The target was the protein moxZ from Paracoccus.

Target sequence: MAPADAAPDWLEVEDPRTPEAFLAGASGLPAAQLAPSLATLTAHYRESPRMIANRVLQLWREYPDVSLDRMMADLVPPADAPQQSLGPVAQQYRVLRDRGADHAEALAGARGGAGR

Starting antibody Fv, numbered sequentially along each chain: VH: EVQLQQSGPELVQPGASVKISCKTSGYTLTARYIHWVKQSHGKSLEWIGGINTRSGSVSYKQSFKDKATLTVDKSSSTAYMELNSLTSEDSAVYYCATGNYRYWGQGTLVTVSA VL: DILLTQSPAILSVSPGERVSFSCRASQSIDDDLHWFQQRINGSPRLLIEYASILVSGIPSRFSGSGSGTDFTLTINSVESEDIADYYCQQSYTRHGTFGSGTKLEIK

Computed backbone of the complex, before any changes:
């Protein structure tokens, strides 16, 4: 039986959990393993750590080809990329996957964004 | 090309239930999230809930937890929303949309007659 | 709940004019604000995502700006096909609040 209100895949504004604890609970990976990856993404993207955690978890649930921490590492943009938001990057990844790209192909197109 | 085709309009009596379908094409339902949105006549859009089509996980706006039930049939690429115990307050157009809101169904008019 | 207040409720302009739509959030939502168009008898259509990113296929006369609490959708030269209702929507929370809408009329 699939529960109607299964544990949410979204960290709300009022939730007391840290983003890394949220990701750890959702993925089964240790928070200590996820924290550096989250910090790196937060340094490169405009969103708060909460929103980055939500966006990466959502994307990973849709495309679990690799582990969550590998997905997070793969989403780090090139060093010369302009400052951007993760949301649009994740959306481009989805578009490419819908067109038949594999994980690596979709990442290359999405991380390149408008600048690539 | 992604398309979401919804079932046709419903005219129902108070207390009845309806089940609205949202059939997808060009969109891999097993990997996607589907939103359901209500629009009462002349009013704004109100999120009802969404379903992660891979896991079956559902989320509802609190006011819809006892009103709506979201399901998915992966074999037919169709998402469903059932509305129960209908009242005139439930008369509205109901939309399904992809998780990124880029594709929307055409809407399903539900009219609950007195 | 995050409230999105759109103003004005109705904009009435002539073809070719520049118009701006306002959306104000009750708390900061970073850039998680999106703009939709809905023509009469039509489904909502995404125009701008993440405050300022024009969706592929949307005419370049549409643009968006803002962050935090104050957001603007702009049409730099209104065409008759732009007659529609316009909604903002936030994705900062799971239940994505929509604004009350602004109706665009052409004189």
């Amino acid at each position: 039986m699939a529960p109607a209100d299964a544990a949410p895949d979204w960290l709300e504004v009022e939730d007391p959990r840290t983003p890394e604890a949220f990701l750890a609970g959702a993925s089964g990976l240790p928070a200590a393993q996820l924290a550096p990856s989250l910090a790196t993404l937060t340094a490169h993207y405009r969103e708060s750590p909460r929103m980055i955690a939500n966006r990466v978890l959502q994307l990973w649930r849709e495309y679990p080809d690799v582990s969550l921490d590998r997905m997070m590492a793969d989403l780090v943009p090139p060093a010369d990329a302009p400052q951007q938001s993760l949301g649009p990057v994740a959306q481009q990844y989805r578009v490419l996957r819908d067109r038949g790209a594999d994980h690596a192909e979709a990442l290359a197109g999405a991380r390149g964004g408008a600048g690539r | 090309e992604v398309q979401l085709q919804q079932s046709g309009p419903e005219l129902v009596q108070p207390g009845a239930s309806v089940k609205i379908s949202c059939k997808t094409s060009g969109y891999t339902l097993t990997a996607r999230y589907i939103h359901w949105v209500k629009q009462s006549h002349g009013k704004s859009l109100e999120w009802i809930g969404g379903i992660n089509t891979r896991s079956g996980s559902v989320s509802y706006k609190q006011s819809f937890k006892d009103k709506a039930t979201l399901t998915v049939d992966k074999s037919s690429s169709t998402a469903y929303m059932e509305l129960n115990s209908l009242t005139s307050e439930d008369s509205a157009v109901y939309y399904c949309a992809t998780g990124n809101y880029r594709y929307w169904g055409q809407g399903t008019l539900v009219t609950v007659s007195a | 709940d995050i409230l999105l207040t759109q103003s004005p409720a109705i904009l009435s302009v002539s073809p070719g004019e520049r118009v701006s739509f306002s959306c104000r959030a009750s708390q900061s939502i970073d850039d998680d604000l999106h703009w939709f168009q809905q023509r009469i008898n039509g489904s909502p259509r995404l125009l701008i995502e993440y405050a300022s990113i024009l969706v592929s296929g949307i005419p370049s006369r549409f643009s968006g700006s803002g962050s935090g609490t104050d957001f603007t959708l702009t049409i730099n030269s209104v065409e008759s096909e732009d007659i529609a209702d316009y909604y903002c929507q936030q994705s900062y929370t799971r239940h994505g609040t929509f604004g009350s809408g602004t109706k665009l009329e052409i004189k």

All structures and binding effects described here were computed, not measured in a laboratory.

## Mutant 1

When heavy-chain Arg102→Glu and light-chain Tyr50→Ile/Tyr92→Asp were introduced, predicted binding weakened sharply. Light-chain Tyr50 had rested against target Arg55, Gly87 and Pro88, and light-chain Tyr92 against target Val13, Arg50 and Met51. The mutant could not be placed reliably, but losing both aromatic rings was a plausible cause. The starting design remained the running best.

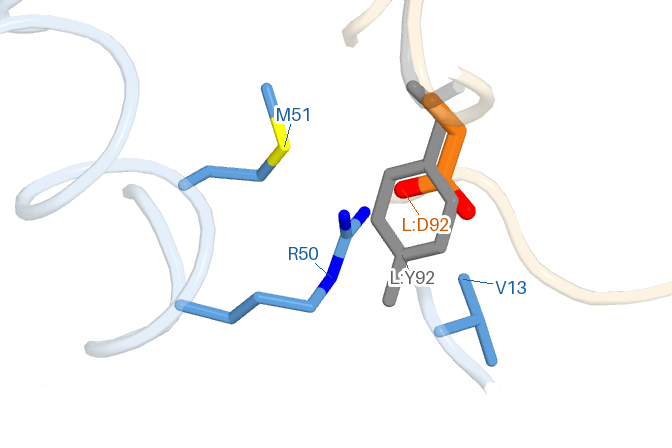
Light-chain Tyr92→Asp is overlaid on the earlier pose, with the old side chain gray, the new one orange, and target Val13, Arg50 and Met51 blue. These views use one predicted model apiece and draw its polar contacts as dashes; the discussion ignores those that don't recur across predictions.

## Mutant 2

For the heavy-chain Arg32→Val/Arg102→Ser mutant, computed binding strength held about level. Heavy-chain Arg32 had formed salt bridges with target Glu62 and Asp98, while heavy-chain Arg102 only grazed the surface. Neither replacement made a lasting contact. Arg32 had also sat near the target's positive Arg94, so relief from repulsion may have offset the lost bridges. Neither substitution was kept.

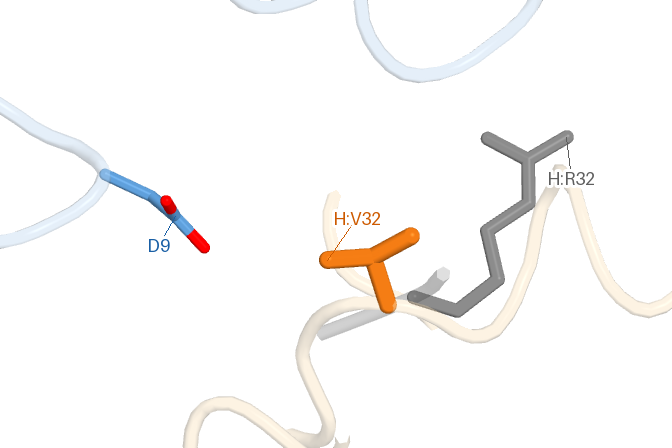
Heavy-chain Arg32→Val is shown with target Asp9, the old binder overlaid on the new pose.

## Mutant 3

The bottom line on light-chain Tyr50→Arg/Ser91→Arg/Tyr92→Asn was much poorer predicted binding, and the mutant was dropped. Light-chain Tyr50 and Ser91 had both contacted target Arg55. No dependable pose emerged, but arginines at those positions could have repelled that residue, adding to the loss of aromatic packing.

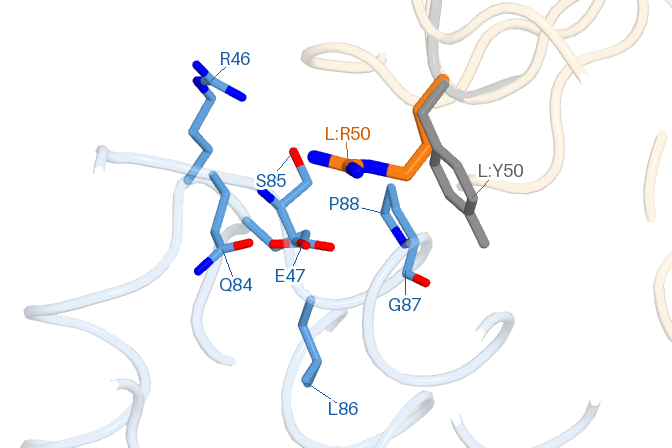
Light-chain Tyr50→Arg is overlaid on the earlier pose beside target Arg46, Glu47 and Gln84 through Pro88.

## Mutant 4

Heavy-chain Ala31→Lys and light-chain Glu49→Leu/Tyr50→Thr/Arg94→Gln, applied together, yielded a far looser predicted binder, which was discarded. The substitutions removed the light-chain ring lying on target Gly87 and Pro88, and the arginine lying on target Trp10. The new contacts were too uncertain to read. Every steep decline so far had involved light-chain Tyr50, although never alone.

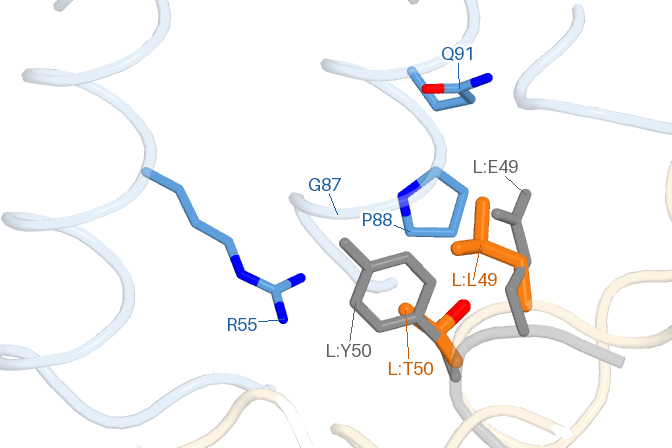
Light-chain Glu49→Leu/Tyr50→Thr is shown with target Arg55, Gly87, Pro88 and Gln91.

## Mutant 5

With heavy-chain Ser57→Tyr and light-chain Ser91→Thr introduced, modelled binding improved. Heavy-chain Ser57 had made no stable contact, whereas the larger tyrosine lay along the target loop from Ala6 to Asp9. Light-chain Thr91 kept the hydrogen bond to target Arg55 and added a backbone hydrogen bond to it. Either gain could have helped, and both substitutions entered the running best.

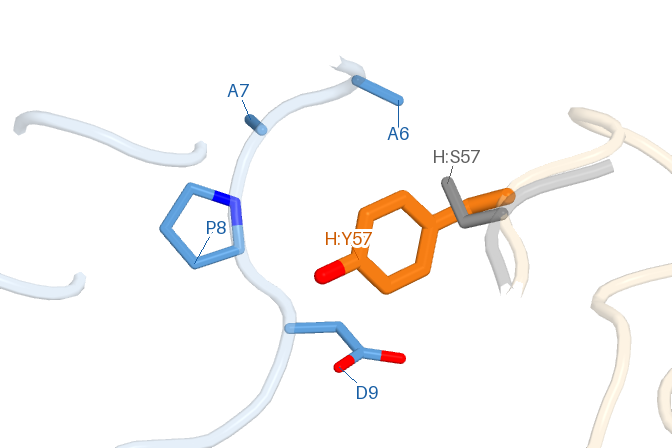
Heavy-chain Ser57→Tyr is shown with target Ala6, Ala7, Pro8 and Asp9.

## Mutant 6

For heavy-chain Arg32→Lys with light-chain Thr93→Tyr, predicted binding strength shrank drastically, and neither was kept. Heavy-chain Arg32 had lain against target Glu62 and Tyr63, while light-chain Thr93 brushed target Trp10 and Glu12. Without a trustworthy pose, the cause stayed unclear. Since valine had earlier been tolerated at heavy-chain 32, crowding by the new tyrosine was one possibility.

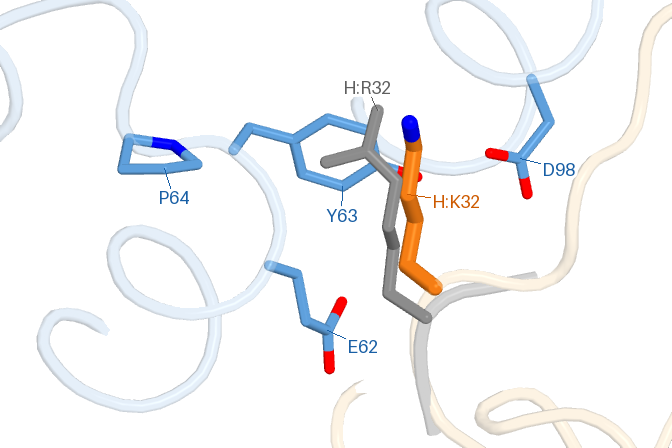
Heavy-chain Arg32→Lys is shown with target Glu62, Tyr63, Pro64 and Asp98.

## Mutant 7

The verdict on heavy-chain Asn52→Tyr/Gly99→Asn and light-chain Tyr92→Phe was improved predicted binding. Heavy-chain Asn52 had scarcely reached target Arg61, but tyrosine packed against both Arg61 and Glu62. Heavy-chain Asn99 supplied a hydrogen bond to that glutamate where glycine had offered nothing. Light-chain Phe92 preserved the tyrosine's contacts, suggesting that the hydroxyl was dispensable. This mutant became the running best.

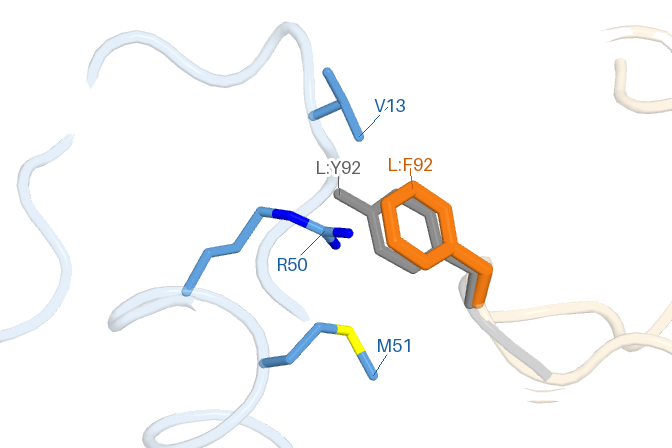
Light-chain Tyr92→Phe is shown with target Val13, Arg50 and Met51.

## Mutant 8

Applying heavy-chain Tyr52→Asn/Ser55→Glu/Tyr57→Ser/Asn99→Gly gave a much looser binder in the predictions. The pose shifted, and heavy-chain Glu55 and Ser57 formed a salt bridge and a hydrogen bond, respectively, with target Arg61. Those polar contacts apparently could not replace the tyrosines' packing and the asparagine's bond to target Glu62. The running best stood.

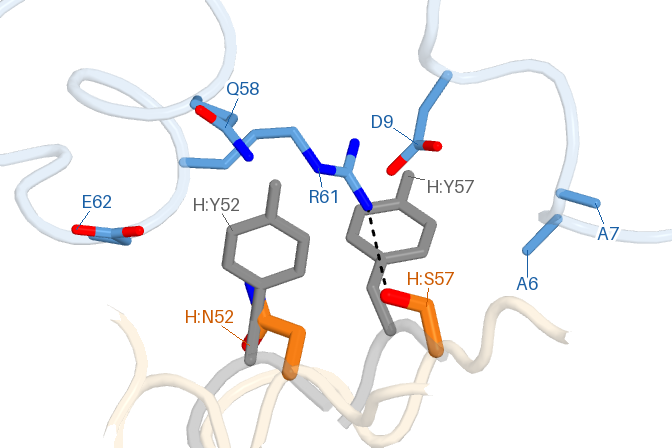
Heavy-chain Tyr52→Asn/Tyr57→Ser is shown with target Ala6, Ala7, Asp9, Gln58, Arg61 and Glu62.

## Mutant 9

When heavy-chain Tyr52→Asp and light-chain Phe92→Tyr went in, computed binding weakened, so neither was retained. In a shifted pose, heavy-chain Asp52 gave up the packing on target Arg61 and Glu62 and sat near the target's similarly negative Asp9. Light-chain position 92 kept its contacts, making the aspartate the likelier cause.

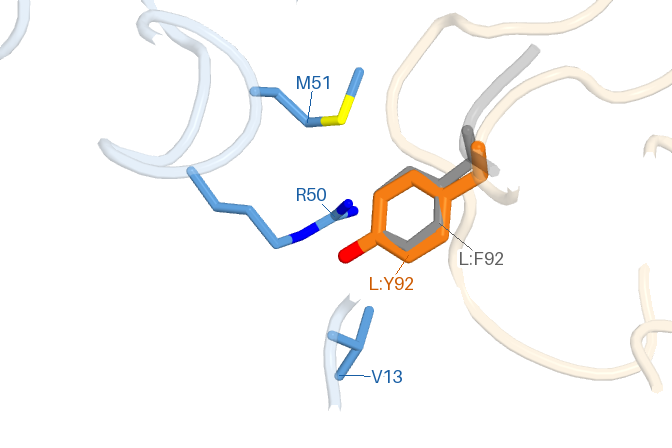
Light-chain Phe92→Tyr is shown with target Val13, Arg50 and Met51.

## Mutant 10

For heavy-chain Tyr52→Gln/Ser55→Ile/Asn99→Ser with light-chain Ile53→Trp, predicted binding strength stayed about the same. Heavy-chain Gln52 hydrogen-bonded to the backbone of target Arg61, and heavy-chain Ser99 to target Glu62, perhaps compensating for lost packing. Heavy-chain Ile55 found no steady partner. The light-chain tryptophan reached beyond target Pro88 to Ala114, Gly115 and Arg116, but hydrogen bonds were lost elsewhere. The running best was unchanged.

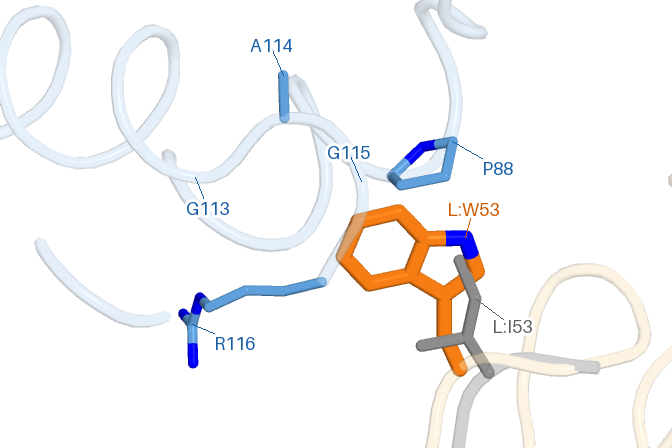
Light-chain Ile53→Trp is shown with target Pro88 and Gly113 through Arg116.

## Mutant 11

The upshot of heavy-chain Tyr33→Lys and light-chain Asp31→Tyr was poorer modelled binding. Heavy-chain Tyr33 had packed against target Glu62, which lysine hardly touched despite its complementary charge. Light-chain Asp31 had hydrogen-bonded to target Ser85, whereas tyrosine only skimmed that serine and target Arg46. Both losses may have contributed, and the mutant was set aside.

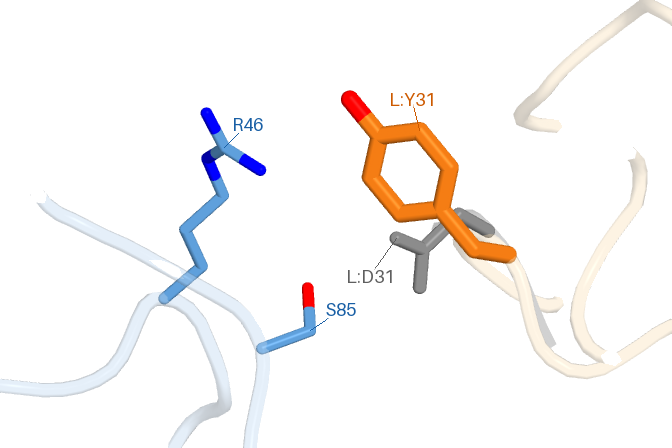
Light-chain Asp31→Tyr is shown with target Arg46 and Ser85.

## Mutant 12

Heavy-chain Ala31→Gly/Arg102→Leu and light-chain Asp30→Glu/Thr93→Ser together yielded a tighter predicted binder, the new running best. Light-chain Glu30, one carbon longer than aspartate, reached target Ser48 with a new hydrogen bond. The other new residues made only glancing contacts.

The pose also moved. Heavy-chain Tyr33 gained packing on target Asp9 and Gln58, while heavy-chain Tyr52 traded packing on target Glu62 for a hydrogen bond to the backbone of target Arg61. The benefit may have come partly from this repositioning.

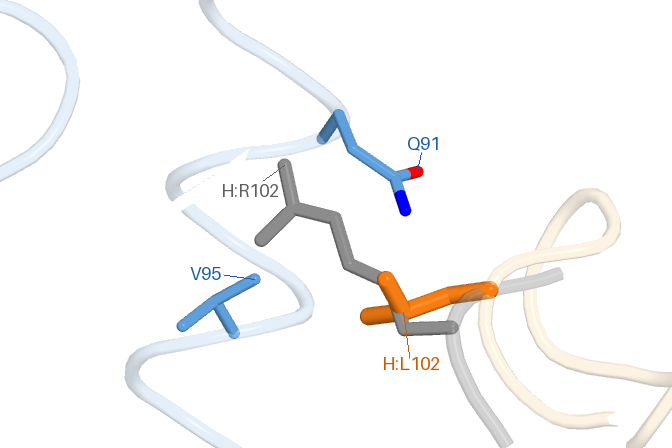
Heavy-chain Arg102→Leu is shown with target Gln91 and Val95.

## Mutant 13

Once heavy-chain Tyr52→Leu and light-chain Glu49→Asn were introduced, predicted binding weakened. Leucine still packed against target Arg61 but lost the hydrogen bond to its backbone, which glutamine had also managed. That suggested value in a hydrogen-bonding side chain here, although light-chain framework position 49 also changed, from packing against target Gln91 to hydrogen-bonding with it. Neither substitution was carried forward.

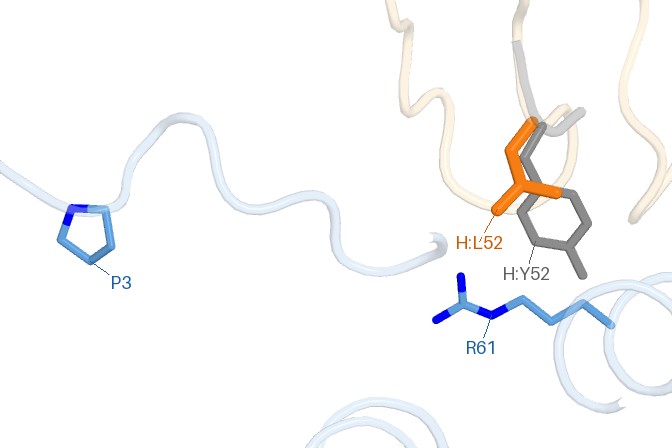
Heavy-chain Tyr52→Leu is shown with target Pro3 and Arg61.

## Mutant 14

For heavy-chain Asn100→Ile with light-chain Arg94→Tyr, computed binding strength grew, and both joined the running best. The isoleucine exchanged hydrogen bonds to target Gln58 and Gln91 for packing against target Gln91 and Arg94, whose side chains have nonpolar stretches. Light-chain Tyr94 gave up a salt bridge to target Asp9 but kept the contacts with target Trp10 and Glu12. The lost polar interactions may have been worth little after the cost of shedding water.

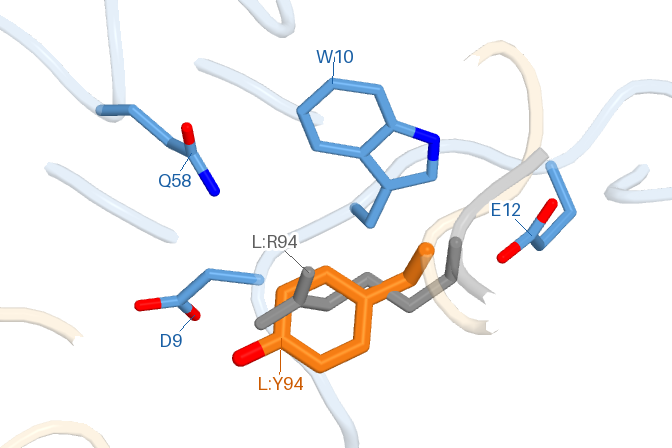
Light-chain Arg94→Tyr is shown with target Asp9, Trp10, Glu12 and Gln58.

## Mutant 15

The bottom line on heavy-chain Tyr52→Asp/Asn99→Ser and light-chain Phe92→Tyr was poorer predicted binding. Heavy-chain Asp52 again lost target Arg61 and landed near target Asp9, while heavy-chain Ser99 fell short of the hydrogen bonds to target Gln58 and Glu62. Light-chain Tyr92 packed much as phenylalanine had, pointing toward the heavy-chain substitutions. The running best stayed in place.

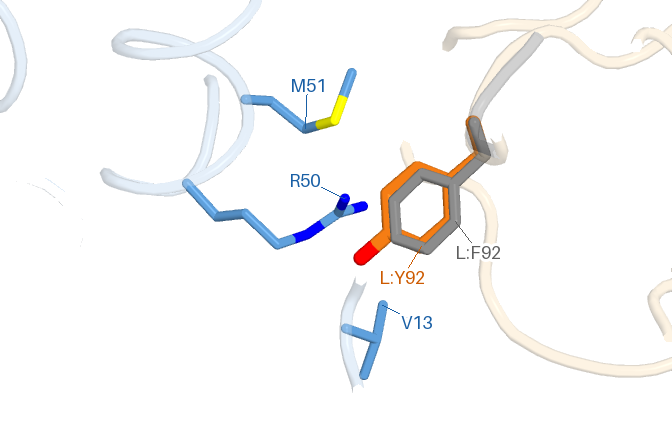
Light-chain Phe92→Tyr is shown beside target Val13, Arg50 and Met51.

## Mutant 16

Heavy-chain Tyr33→Ser and light-chain Glu30→His/Tyr94→Met, applied to the running best, produced a far looser modelled binder and were rejected. Serine lost the ring's packing on target Gln58 and Glu62, and histidine left target Ser48 and Met51 for Glu47. As the pose shifted, heavy-chain Arg32 and Tyr52 lost their hydrogen bonds to the target backbone. Light-chain Met94 kept its predecessor's contacts, so it seemed the least likely cause.

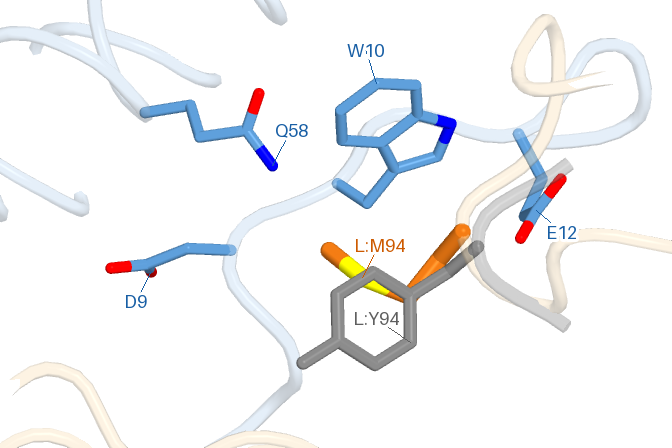
Light-chain Tyr94→Met is shown with target Asp9, Trp10, Glu12 and Gln58.

## Mutant 17

When heavy-chain Ile100→Asn and light-chain Glu30→Ser were introduced, predicted binding weakened. Asparagine hydrogen-bonded to target Gln91 but no longer packed against target Arg94, and the short serine lost touch with target Ser48 and Met51. Either substitution could have been responsible, and neither was kept.

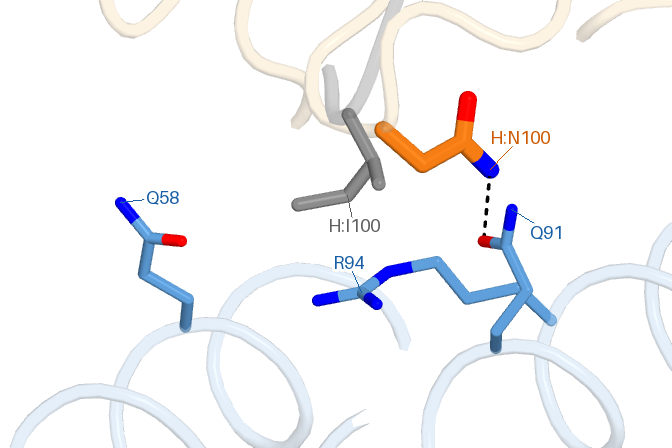
Heavy-chain Ile100→Asn is shown with target Gln58, Gln91 and Arg94.

## The best design

Mutant 14 was the best overall, with a confidently modelled interface and far better predicted binding than the start. It carried heavy-chain Ala31→Gly/Asn52→Tyr/Ser57→Tyr/Gly99→Asn/Asn100→Ile/Arg102→Leu and light-chain Asp30→Glu/Ser91→Thr/Tyr92→Phe/Thr93→Ser/Arg94→Tyr.

Final sequence: VH: EVQLQQSGPELVQPGASVKISCKTSGYTLTGRYIHWVKQSHGKSLEWIGGIYTRSGYVSYKQSFKDKATLTVDKSSSTAYMELNSLTSEDSAVYYCATNIYLYWGQGTLVTVSA VL: DILLTQSPAILSVSPGERVSFSCRASQSIEDDLHWFQQRINGSPRLLIEYASILVSGIPSRFSGSGSGTDFTLTINSVESEDIADYYCQQTFSYHGTFGSGTKLEIK

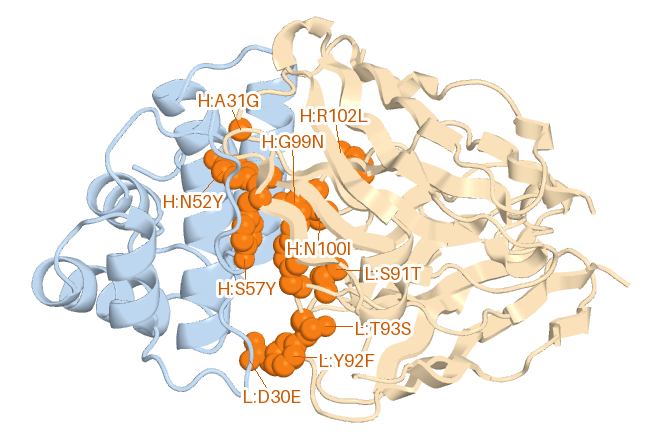
The final complex is shown with the target pale blue, the binder pale orange and the side chains that differ from the start as orange spheres.

## What moxZ wanted from a binder

Because substitutions always came in groups, these preferences were inferred. On the light chain, the predictions favored tyrosine at 50 against target Arg55, Gly87 and Pro88, and an aromatic ring at 92 against target Val13, Arg50 and Met51. Acidic and polar residues complemented these rings: light-chain Asp31 and Asp32 paired with target Arg55, and light-chain Glu30 reached target Ser48. Light-chain Tyr94 covered target Trp10.

On the heavy chain, they favored tyrosines at 33 and 52 against the target helix bearing Gln58, Arg61 and Glu62, and another at 57 along the target's N-terminal loop. Position 52 seemed to suit a side chain able to hydrogen-bond to the backbone of target Arg61, position 99 a hydrogen-bond donor for target Glu62, and position 100 a hydrophobic side chain against target Gln91 and Arg94.

The predictions argued against stripping out the rings at light-chain 50 and 92 or heavy-chain 33, placing aspartate at heavy-chain 52 near target Asp9, and adding positive charge around target Arg55. More tentatively, they also favored keeping light-chain 93 small.